Redesigning an antibody Fv against RcoM 1

The target is the HTH LytTR-type domain of RcoM 1, a heme-containing CO-sensing transcriptional regulator from Paraburkholderia xenovorans.

Target sequence: IPVYRKNRVILLDLKDIVRFQGDGHYTTIVTRDDRYLSNLSLADLELRLDSSIYLRVHRSHIVSLQYAVELVKLDESVNLVMDDAEQTQVPVSRSRTAQLKELLGV

Starting Fv, numbered sequentially along each chain: VH: EVQLVQSGAEVKKPGSSVKVSCKASGGFEDGDVISWVRQAPGQGLEWMGGIVPDFGKTNYAQKFQGRVTITADESTSTAYMELSSLRSEDTAVYYCARGLYSSGYGIDSWGQGTLVTVSS VL: NFMLTQPHSVSESPGKTVTISCTRSSGRIGRATVYWYQQRPGSAPTTVIYRGTNRPSGVPDRFSGSIDSSSNSASLTISGLKTEDEADYYCQSSQWDKDILVFGGGTKLTVL

A model of the two together, with the target as the first chain:
Amino acid sequence: IPVYRKNRVILLDLKDIVRFQGDGHYTTIVTRDDRYLSNLSLADLELRLDSSIYLRVHRSHIVSLQYAVELVKLDESVNLVMDDAEQTQVPVSRSRTAQLKELLGV
Amino acid sequence: EVQLVQSGAEVKKPGSSVKVSCKASGGFEDGDVISWVRQAPGQGLEWMGGIVPDFGKTNYAQKFQGRVTITADESTSTAYMELSSLRSEDTAVYYCARGLYSSGYGIDSWGQGTLVTVSS
Amino acid sequence: NFMLTQPHSVSESPGKTVTISCTRSSGRIGRATVYWYQQRPGSAPTTVIYRGTNRPSGVPDRFSGSIDSSSNSASLTISGLKTEDEADYYCQSSQWDKDILVFGGGTKLTVL
Repeated sequence: IPVYRKNRVILLDLKDIVRFQGDGHYTTIVTRDDRYLSNLSLADLELRLDSSIYLRVHRSHIVSLQYAVELVKLDESVNLVMDDAEQTQVPVSRSRTAQLKELLGV
Repeated sequence: EVQLVQSGAEVKKPGSSVKVSCKASGGFEDGDVISWVRQAPGQGLEWMGGIVPDFGKTNYAQKFQGRVTITADESTSTAYMELSSLRSEDTAVYYCARGLYSSGYGIDSWGQGTLVTVSS
Repeated sequence: NFMLTQPHSVSESPGKTVTISCTRSSGRIGRATVYWYQQRPGSAPTTVIYRGTNRPSGVPDRFSGSIDSSSNSASLTISGLKTEDEADYYCQSSQWDKDILVFGGGTKLTVL
């Protein structure tokens, strides 16, 4: 996955990427110990990624299933704990919860 | 090593604004973040916000949202922090600080600080 | 948002070892997010630990950082304490999903 800078392009290895987080203007690409700012939208990224490995779980989040640690049940929703530096809890939209559970075998 | 040089001390009246500059010697590098941190007399460090000059992306601490504006001019390698609607509680030393976006704004270089005194 | 809690003050004799704790209130404290700053009176802070455990060039090896996942805390340890180490010490951590930076309240180290 390319990360564009003014004078260079950094090529990130897909196997190192834990998740992608969008904020409407930018996407942050998160590895286990680092993060990178990108102009690629989550929609663009979703088209490039293997959907059996990377799942869009929320309008603002794409996660790597290989880095999923724990599914946390809330009242009417679910968060997914990711194996990044902070073990970030990522919200899972209701429409994506069933697909996520099937892919994780839960 | 990056050296951050800030503008000089200022005395301001309540209700006015202040704009502090911070020049990065050697220029901004890819992935740099410039943060602004203040310290009231006898108090601890307080993060106000920061900017990623490459992208123009800003983030502000909730406490300062609406009163602080952080900008950067890449042609002069200078960041600015403007704080509006000043009150006596805003009397503090204001630091600019450099870090990397990849490290979550962790600071590797500090400016010398700029004293802003707000008095009537 | 989260808070970082440090002891307000610590004191110890020259030559001894002191440890300053920094406990994060919510979300996991990640080694990669943790920095420690030293501030002597009248001076700007300087960075003494970055990414939880690393020392910048020029920082003595008697300064060390560590992470304790079970207590969700970071620690700064200063061995062979010298009078010049008397300063305020701040921990810092970030929350990457919210893109914010938080300082601890600071610890005044007195060397008696």

Every structure and outcome here is a computed prediction, and none comes from an experiment.

Bearing heavy G104S, the first replacement, the binder is predicted to bind less strongly. Glycine and serine both only graze target R35. Farther off, heavy D30 and E74 lose their salt bridges to target R8 and K6, though heavy D30 finds new backbone partners, so the cost may be indirect. The starting design remains the parent sequence, the best so far, on which the next step builds.

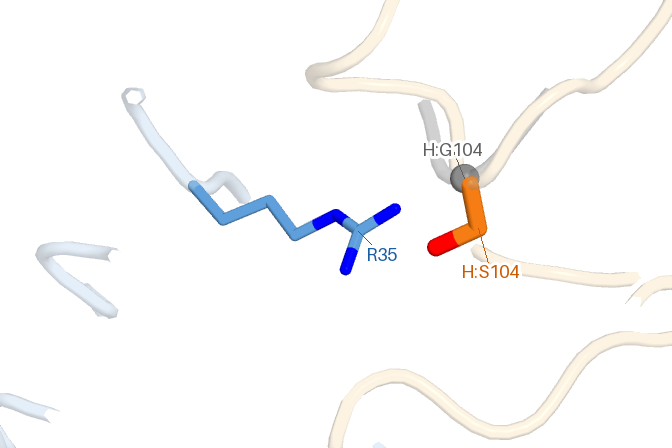
Heavy G104S beside target R35, with the old side chain gray, the new one orange and the target blue. These views use one predicted model apiece and draw its polar contacts as dashes; a bond that most other predictions lack is treated as absent in the text.

After light R28Y + T33K, the modelled grip is about as tight as that of the parent sequence, which stays. The tyrosine lies against target A85, E86 and Q87 but lacks arginine's hydrogen bond to Q87. The lysine touches target E86 as threonine did, forming no salt bridge despite the opposite charges.

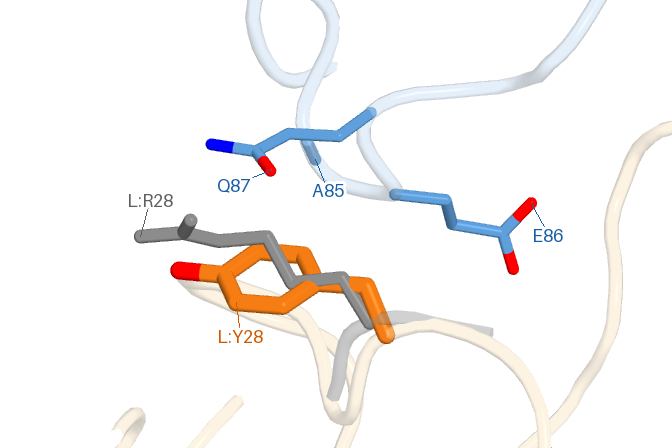
Light R28Y with target A85, E86 and Q87.

For heavy Y101W + light W96E, the prediction is far weaker binding, and the pair is dropped. Both original rings contact target R35 and its neighbours, and no reliable structure emerges for the variant. Tryptophan may be too bulky, or glutamate repelled by target D33, D34 and E86.

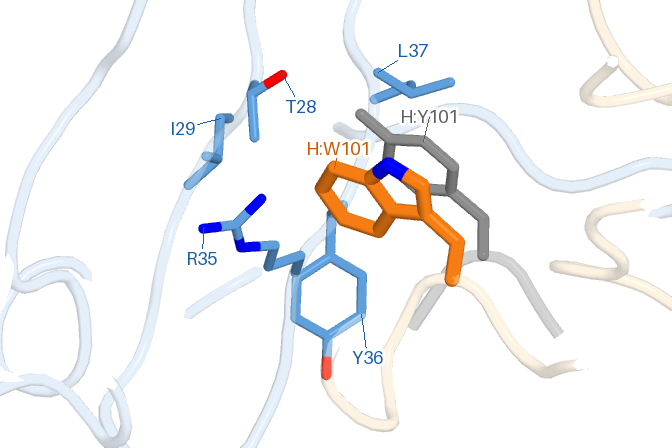
Heavy Y101W with target T28, I29, R35, Y36 and L37.

Once heavy F55Q + heavy S102E + light R31K are in place, the binder is expected to bind more loosely, so none is kept. Glutamine retains the backbone hydrogen bond to target Y26 but loses the ring's packing on Y26, S38 and N39. Glutamate gains a salt bridge to target R5 while approaching the like-charged D34, and light 31 loses its bridge to target D33. Any of these could contribute.

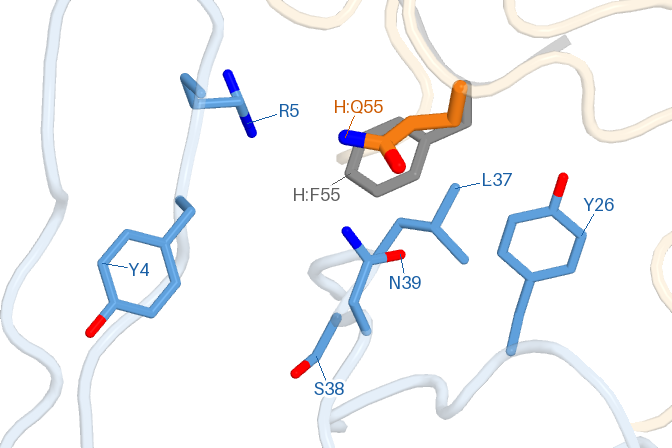
Heavy F55Q with target Y4, R5, Y26 and L37 to N39.

Carrying heavy Y101F, the binder is predicted to bind slightly less strongly, and tyrosine stays. Phenylalanine preserves the packing against target T28, R35, Y36 and L37 but has no hydroxyl to bond with T28. This suggests that the ring does most of the work and the hydroxyl adds a little.

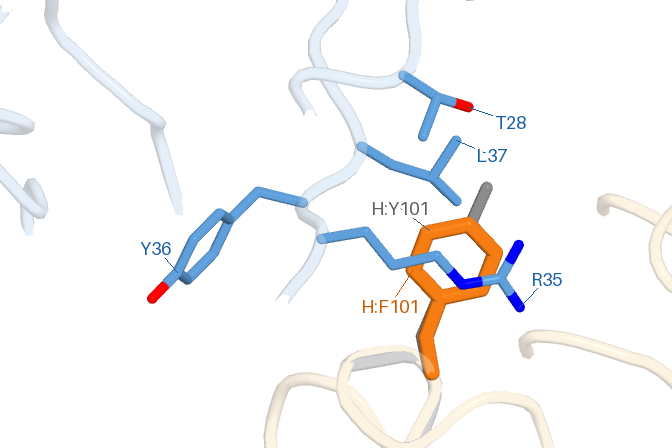
Heavy Y101F with target T28, R35, Y36 and L37.

After light S94K, the computed hold is far looser, and the replacement is discarded. The serine only brushes target E86, and the variant cannot be placed with confidence, so contacts offer no explanation. Perhaps a long side chain disturbs CDR-L3, which also carries light W96.

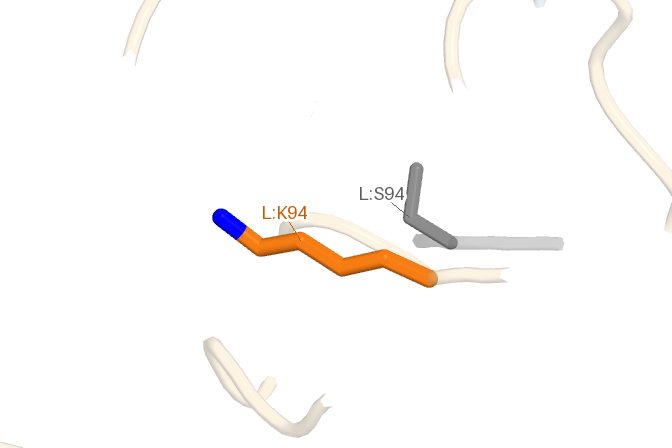
Light S94K, with no target residue close enough to draw.

The call on heavy Y101F + light R28S + light S94N is weaker predicted binding, leaving the parent sequence unchanged. Heavy 101 again loses its hydrogen bond to target T28, light S28 no longer reaches target Q87, and light N94 remains peripheral. The drop exceeds that of heavy Y101F alone, so the light replacements probably add to it.

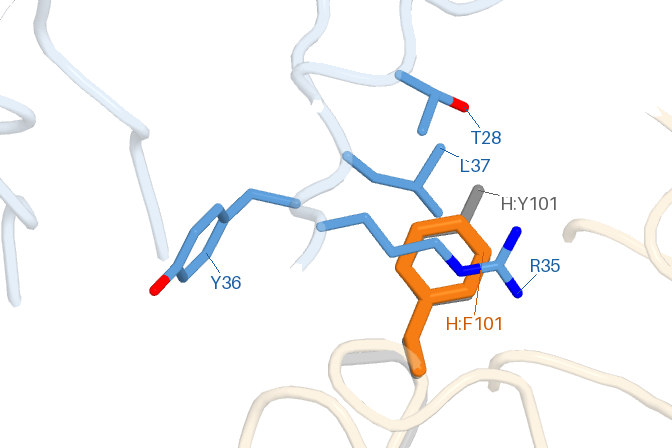
Heavy Y101F against target T28 and R35 to L37.

With heavy S102Y + light D97S introduced, modelled binding is far looser, and neither is retained. Heavy S102 sat at the edge of target D33 to R35, while light D97 contacted target Q21 and T88. The variant yields no dependable structure. Crowding by tyrosine is plausible, but this step cannot separate the two replacements.

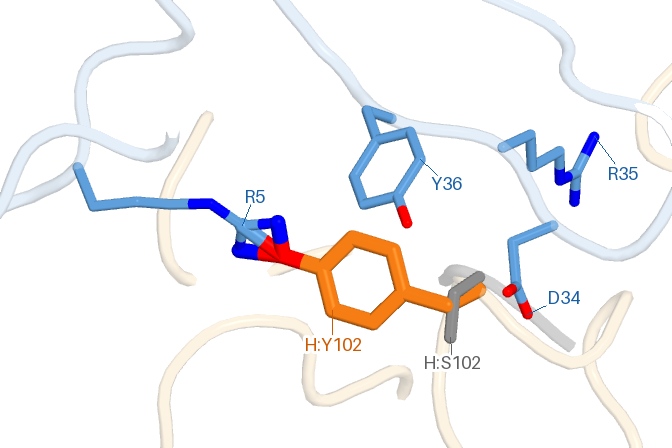
Heavy S102Y with target R5, D34, R35 and Y36.

Bearing heavy K57F + light R31Y + light W96Q, the binder is predicted to bind far less strongly, and all are set aside. The lysine rested on target Y26 and L37, the arginine paired with target D33, and the tryptophan spanned target V30, D33 to R35, A85 and E86. The new contacts are uncertain. Losing that broad ring is a likely cause, though not an isolated one.

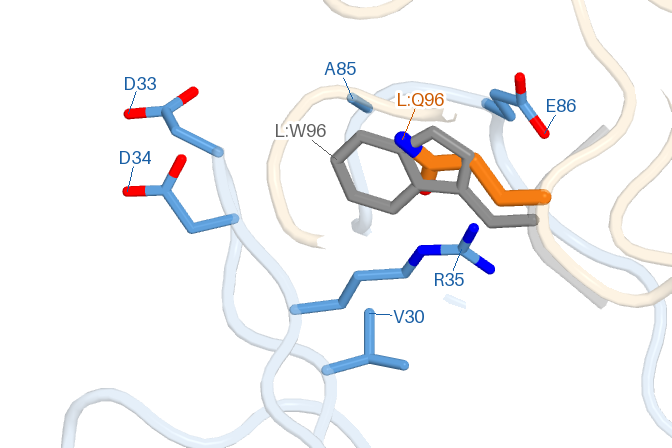
Light W96Q with target V30, D33 to R35, A85 and E86.

After heavy S102R, the binder is expected to hold on more tightly, and this becomes the parent sequence. Where serine made little contact, arginine forms a salt bridge with target D34 and a backbone-to-backbone hydrogen bond with target R35. A long, positive side chain seems to suit this spot, where an acidic loop runs into a strand.

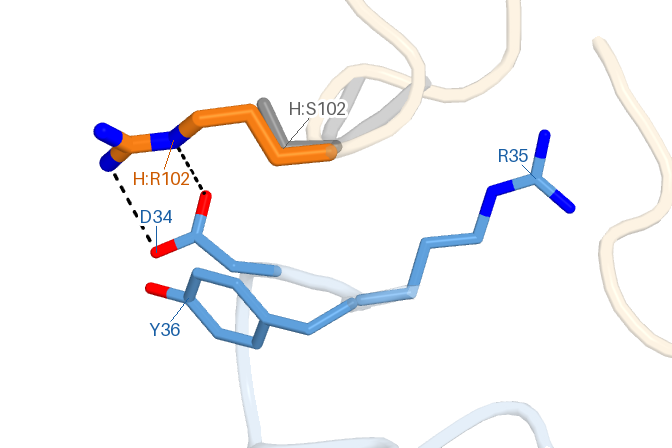
Heavy S102R with target D34, R35 and Y36.

For heavy D108A + light D97S, predicted binding is about unchanged, and the pair is not carried forward. Heavy 108 has no lasting target contact in either form. Light S97 swaps a like-charge approach to target E86 for a backbone hydrogen bond, but heavy K57 and R102 lose salt bridges to target D23 and D34. The effects may cancel.

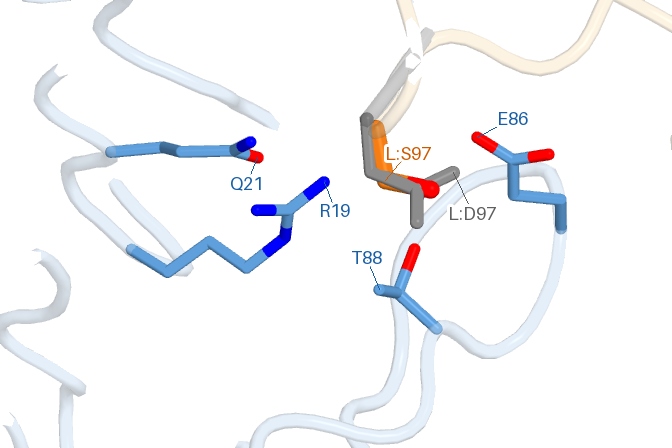
Light D97S with target R19, Q21, E86 and T88.

Once heavy Y101R + light W96R are made, computed binding is far looser, with no trustworthy structure, and both rings stay. The aromatic packing around target R35 would have to come from flexible side chains sharing its positive charge, which is probably a poor exchange.

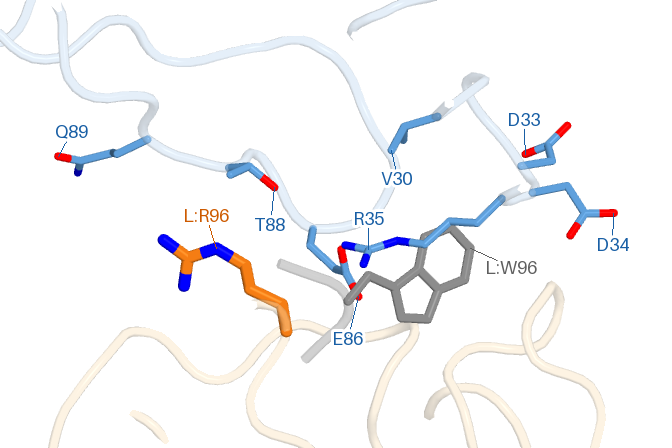
Light W96R with target V30, D33 to R35, E86, T88 and Q89.

Carrying heavy V52S, the binder is predicted to bind less strongly, so valine remains. Valine sits against target L37, which the smaller, polar serine hardly reaches, and heavy R102 also loses its salt bridge. Even this small hydrophobic contact appears to matter.

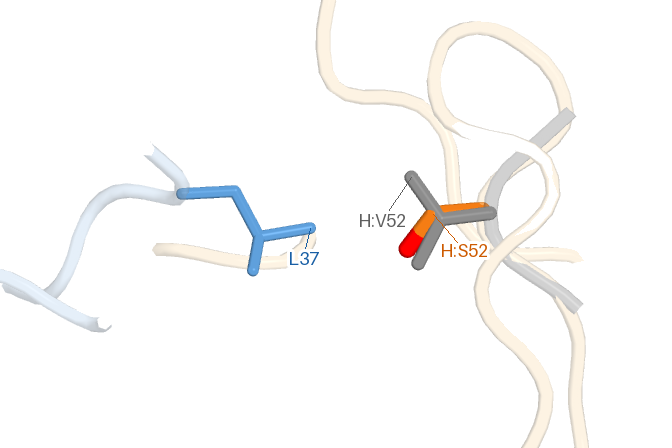
Heavy V52S with target L37.

After light G30M, the modelled hold is looser than the parent sequence's, and glycine is kept. Glycine scarcely met target A85, whereas methionine packs along A85, E86 and Q87. Meanwhile heavy D30 slips from target R5, and heavy F55 from target S38 and N39. Bulk on the light side may shift the heavy side out of place.

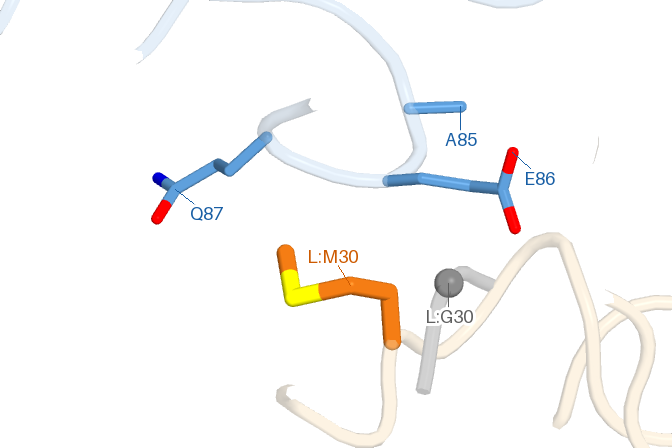
Light G30M with target A85, E86 and Q87.

The call on heavy G31D + light D97S is stronger predicted binding, and both join the parent sequence. Heavy 31 only skims target R5 before and after, though heavy F55 now packs against that arginine. Light S97 again trades a like-charge approach to target E86 for a backbone hydrogen bond. Neither replacement can claim the gain alone, and it comes despite heavy R102 losing its salt bridge.

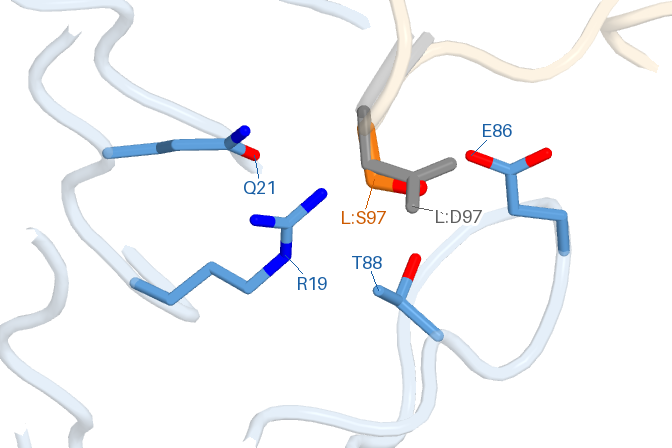
Light D97S among target R19, Q21, E86 and T88.

With heavy F55Y + light R28K in place, the binder is expected to bind more loosely, and the pair is dropped. Tyrosine adds hydrogen bonds to target R5 and the backbone of Y4 and L37, while lysine loses arginine's bond to target Q87. That loss, or the cost of stripping water from the new hydroxyl, may outweigh the added bonds.

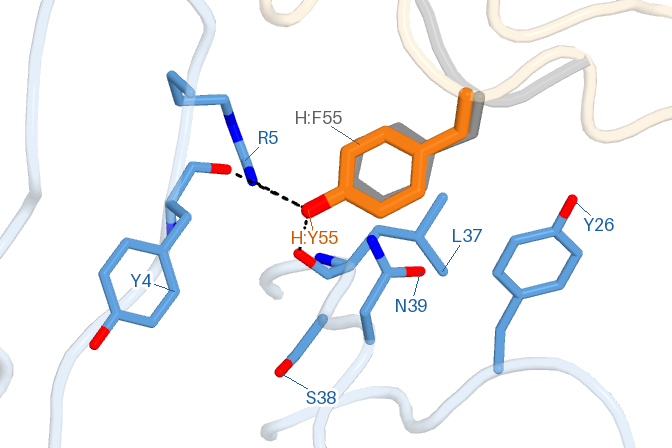
Heavy F55Y with target Y4, R5, Y26 and L37 to N39.

Bearing heavy L100P + S103D + Y105W, the binder is predicted to bind more strongly, giving a new parent sequence. Direct contacts do not explain it: heavy 100 stays off the target, heavy 105 still only grazes target R35, and heavy D103 brings a like charge near target D34. However, heavy R102 now rests on D34, and heavy G104 gains a backbone hydrogen bond to target R35. Together the replacements may reshape CDR-H3.

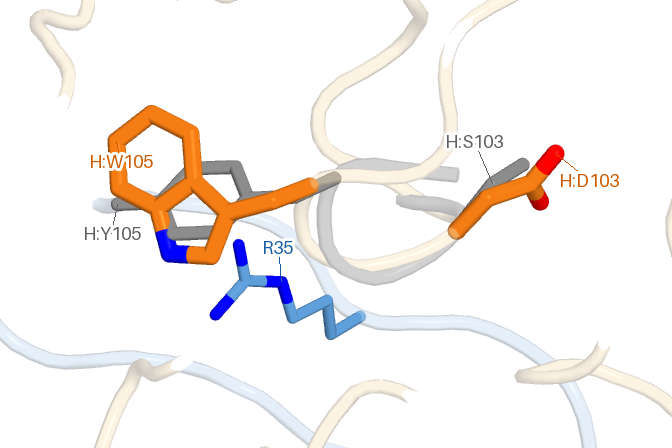
Heavy Y105W and S103D with target R35.

After light I29Y, the computed hold is looser, so isoleucine stays. Both residues make only glancing contact with target A85. New polar contacts appear elsewhere, but light R28 loses packing on target E86, as do light A32 and W96 on target D33. Isoleucine may help hold CDR-L1 in shape.

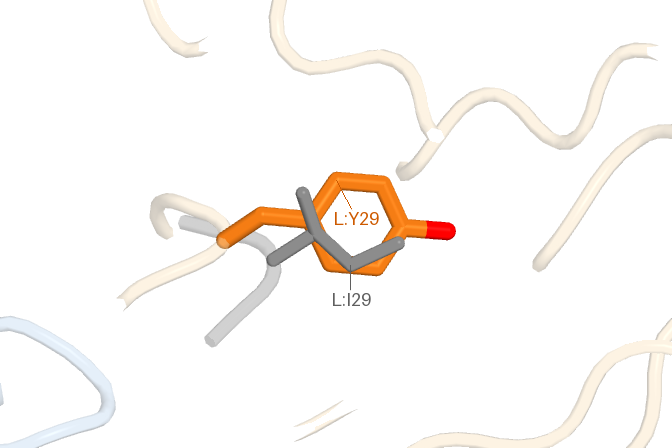
Light I29Y, with no target residue near enough to show.

The best design overall carries heavy G31D + L100P + S102R + S103D + Y105W and light D97S. It is predicted to bind far better than the start, with a confidently modelled interface.

Final sequence: VH: EVQLVQSGAEVKKPGSSVKVSCKASGGFEDDDVISWVRQAPGQGLEWMGGIVPDFGKTNYAQKFQGRVTITADESTSTAYMELSSLRSEDTAVYYCARGPYRDGWGIDSWGQGTLVTVSS VL: NFMLTQPHSVSESPGKTVTISCTRSSGRIGRATVYWYQQRPGSAPTTVIYRGTNRPSGVPDRFSGSIDSSSNSASLTISGLKTEDEADYYCQSSQWSKDILVFGGGTKLTVL

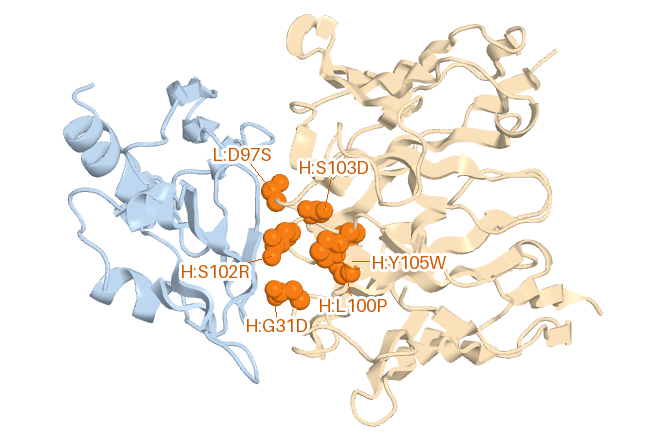
The final complex, with the target pale blue, the binder pale orange and side chains that differ from the start as orange spheres.

The predictions favor aromatic and hydrophobic cover over the target strand from R35 to S38 and its neighbours: tyrosine at heavy 101, valine at heavy 52 and, judging from combined replacements only, phenylalanine at heavy 55 and tryptophan at light 96. They also favor arginine at heavy 102, in a CDR-H3 whose backbone bonds to target R35. Complementary charges surround this core in the best model. Light R24, R31 and R51 meet target E86, D33 and D34, heavy K57 meets target D23, and heavy D30 and light D99 meet target R8 and R35. A neutral serine at light 97 fits beside target E86, at least alongside heavy D31.

The predictions disfavor trading the central rings for charged or polar side chains, and putting larger residues at light 29, 30 and 94 or heavy 104, even though these start with little target contact. Extra packing or hydrogen bonds at one position are worth judging by what happens across the rest of the interface.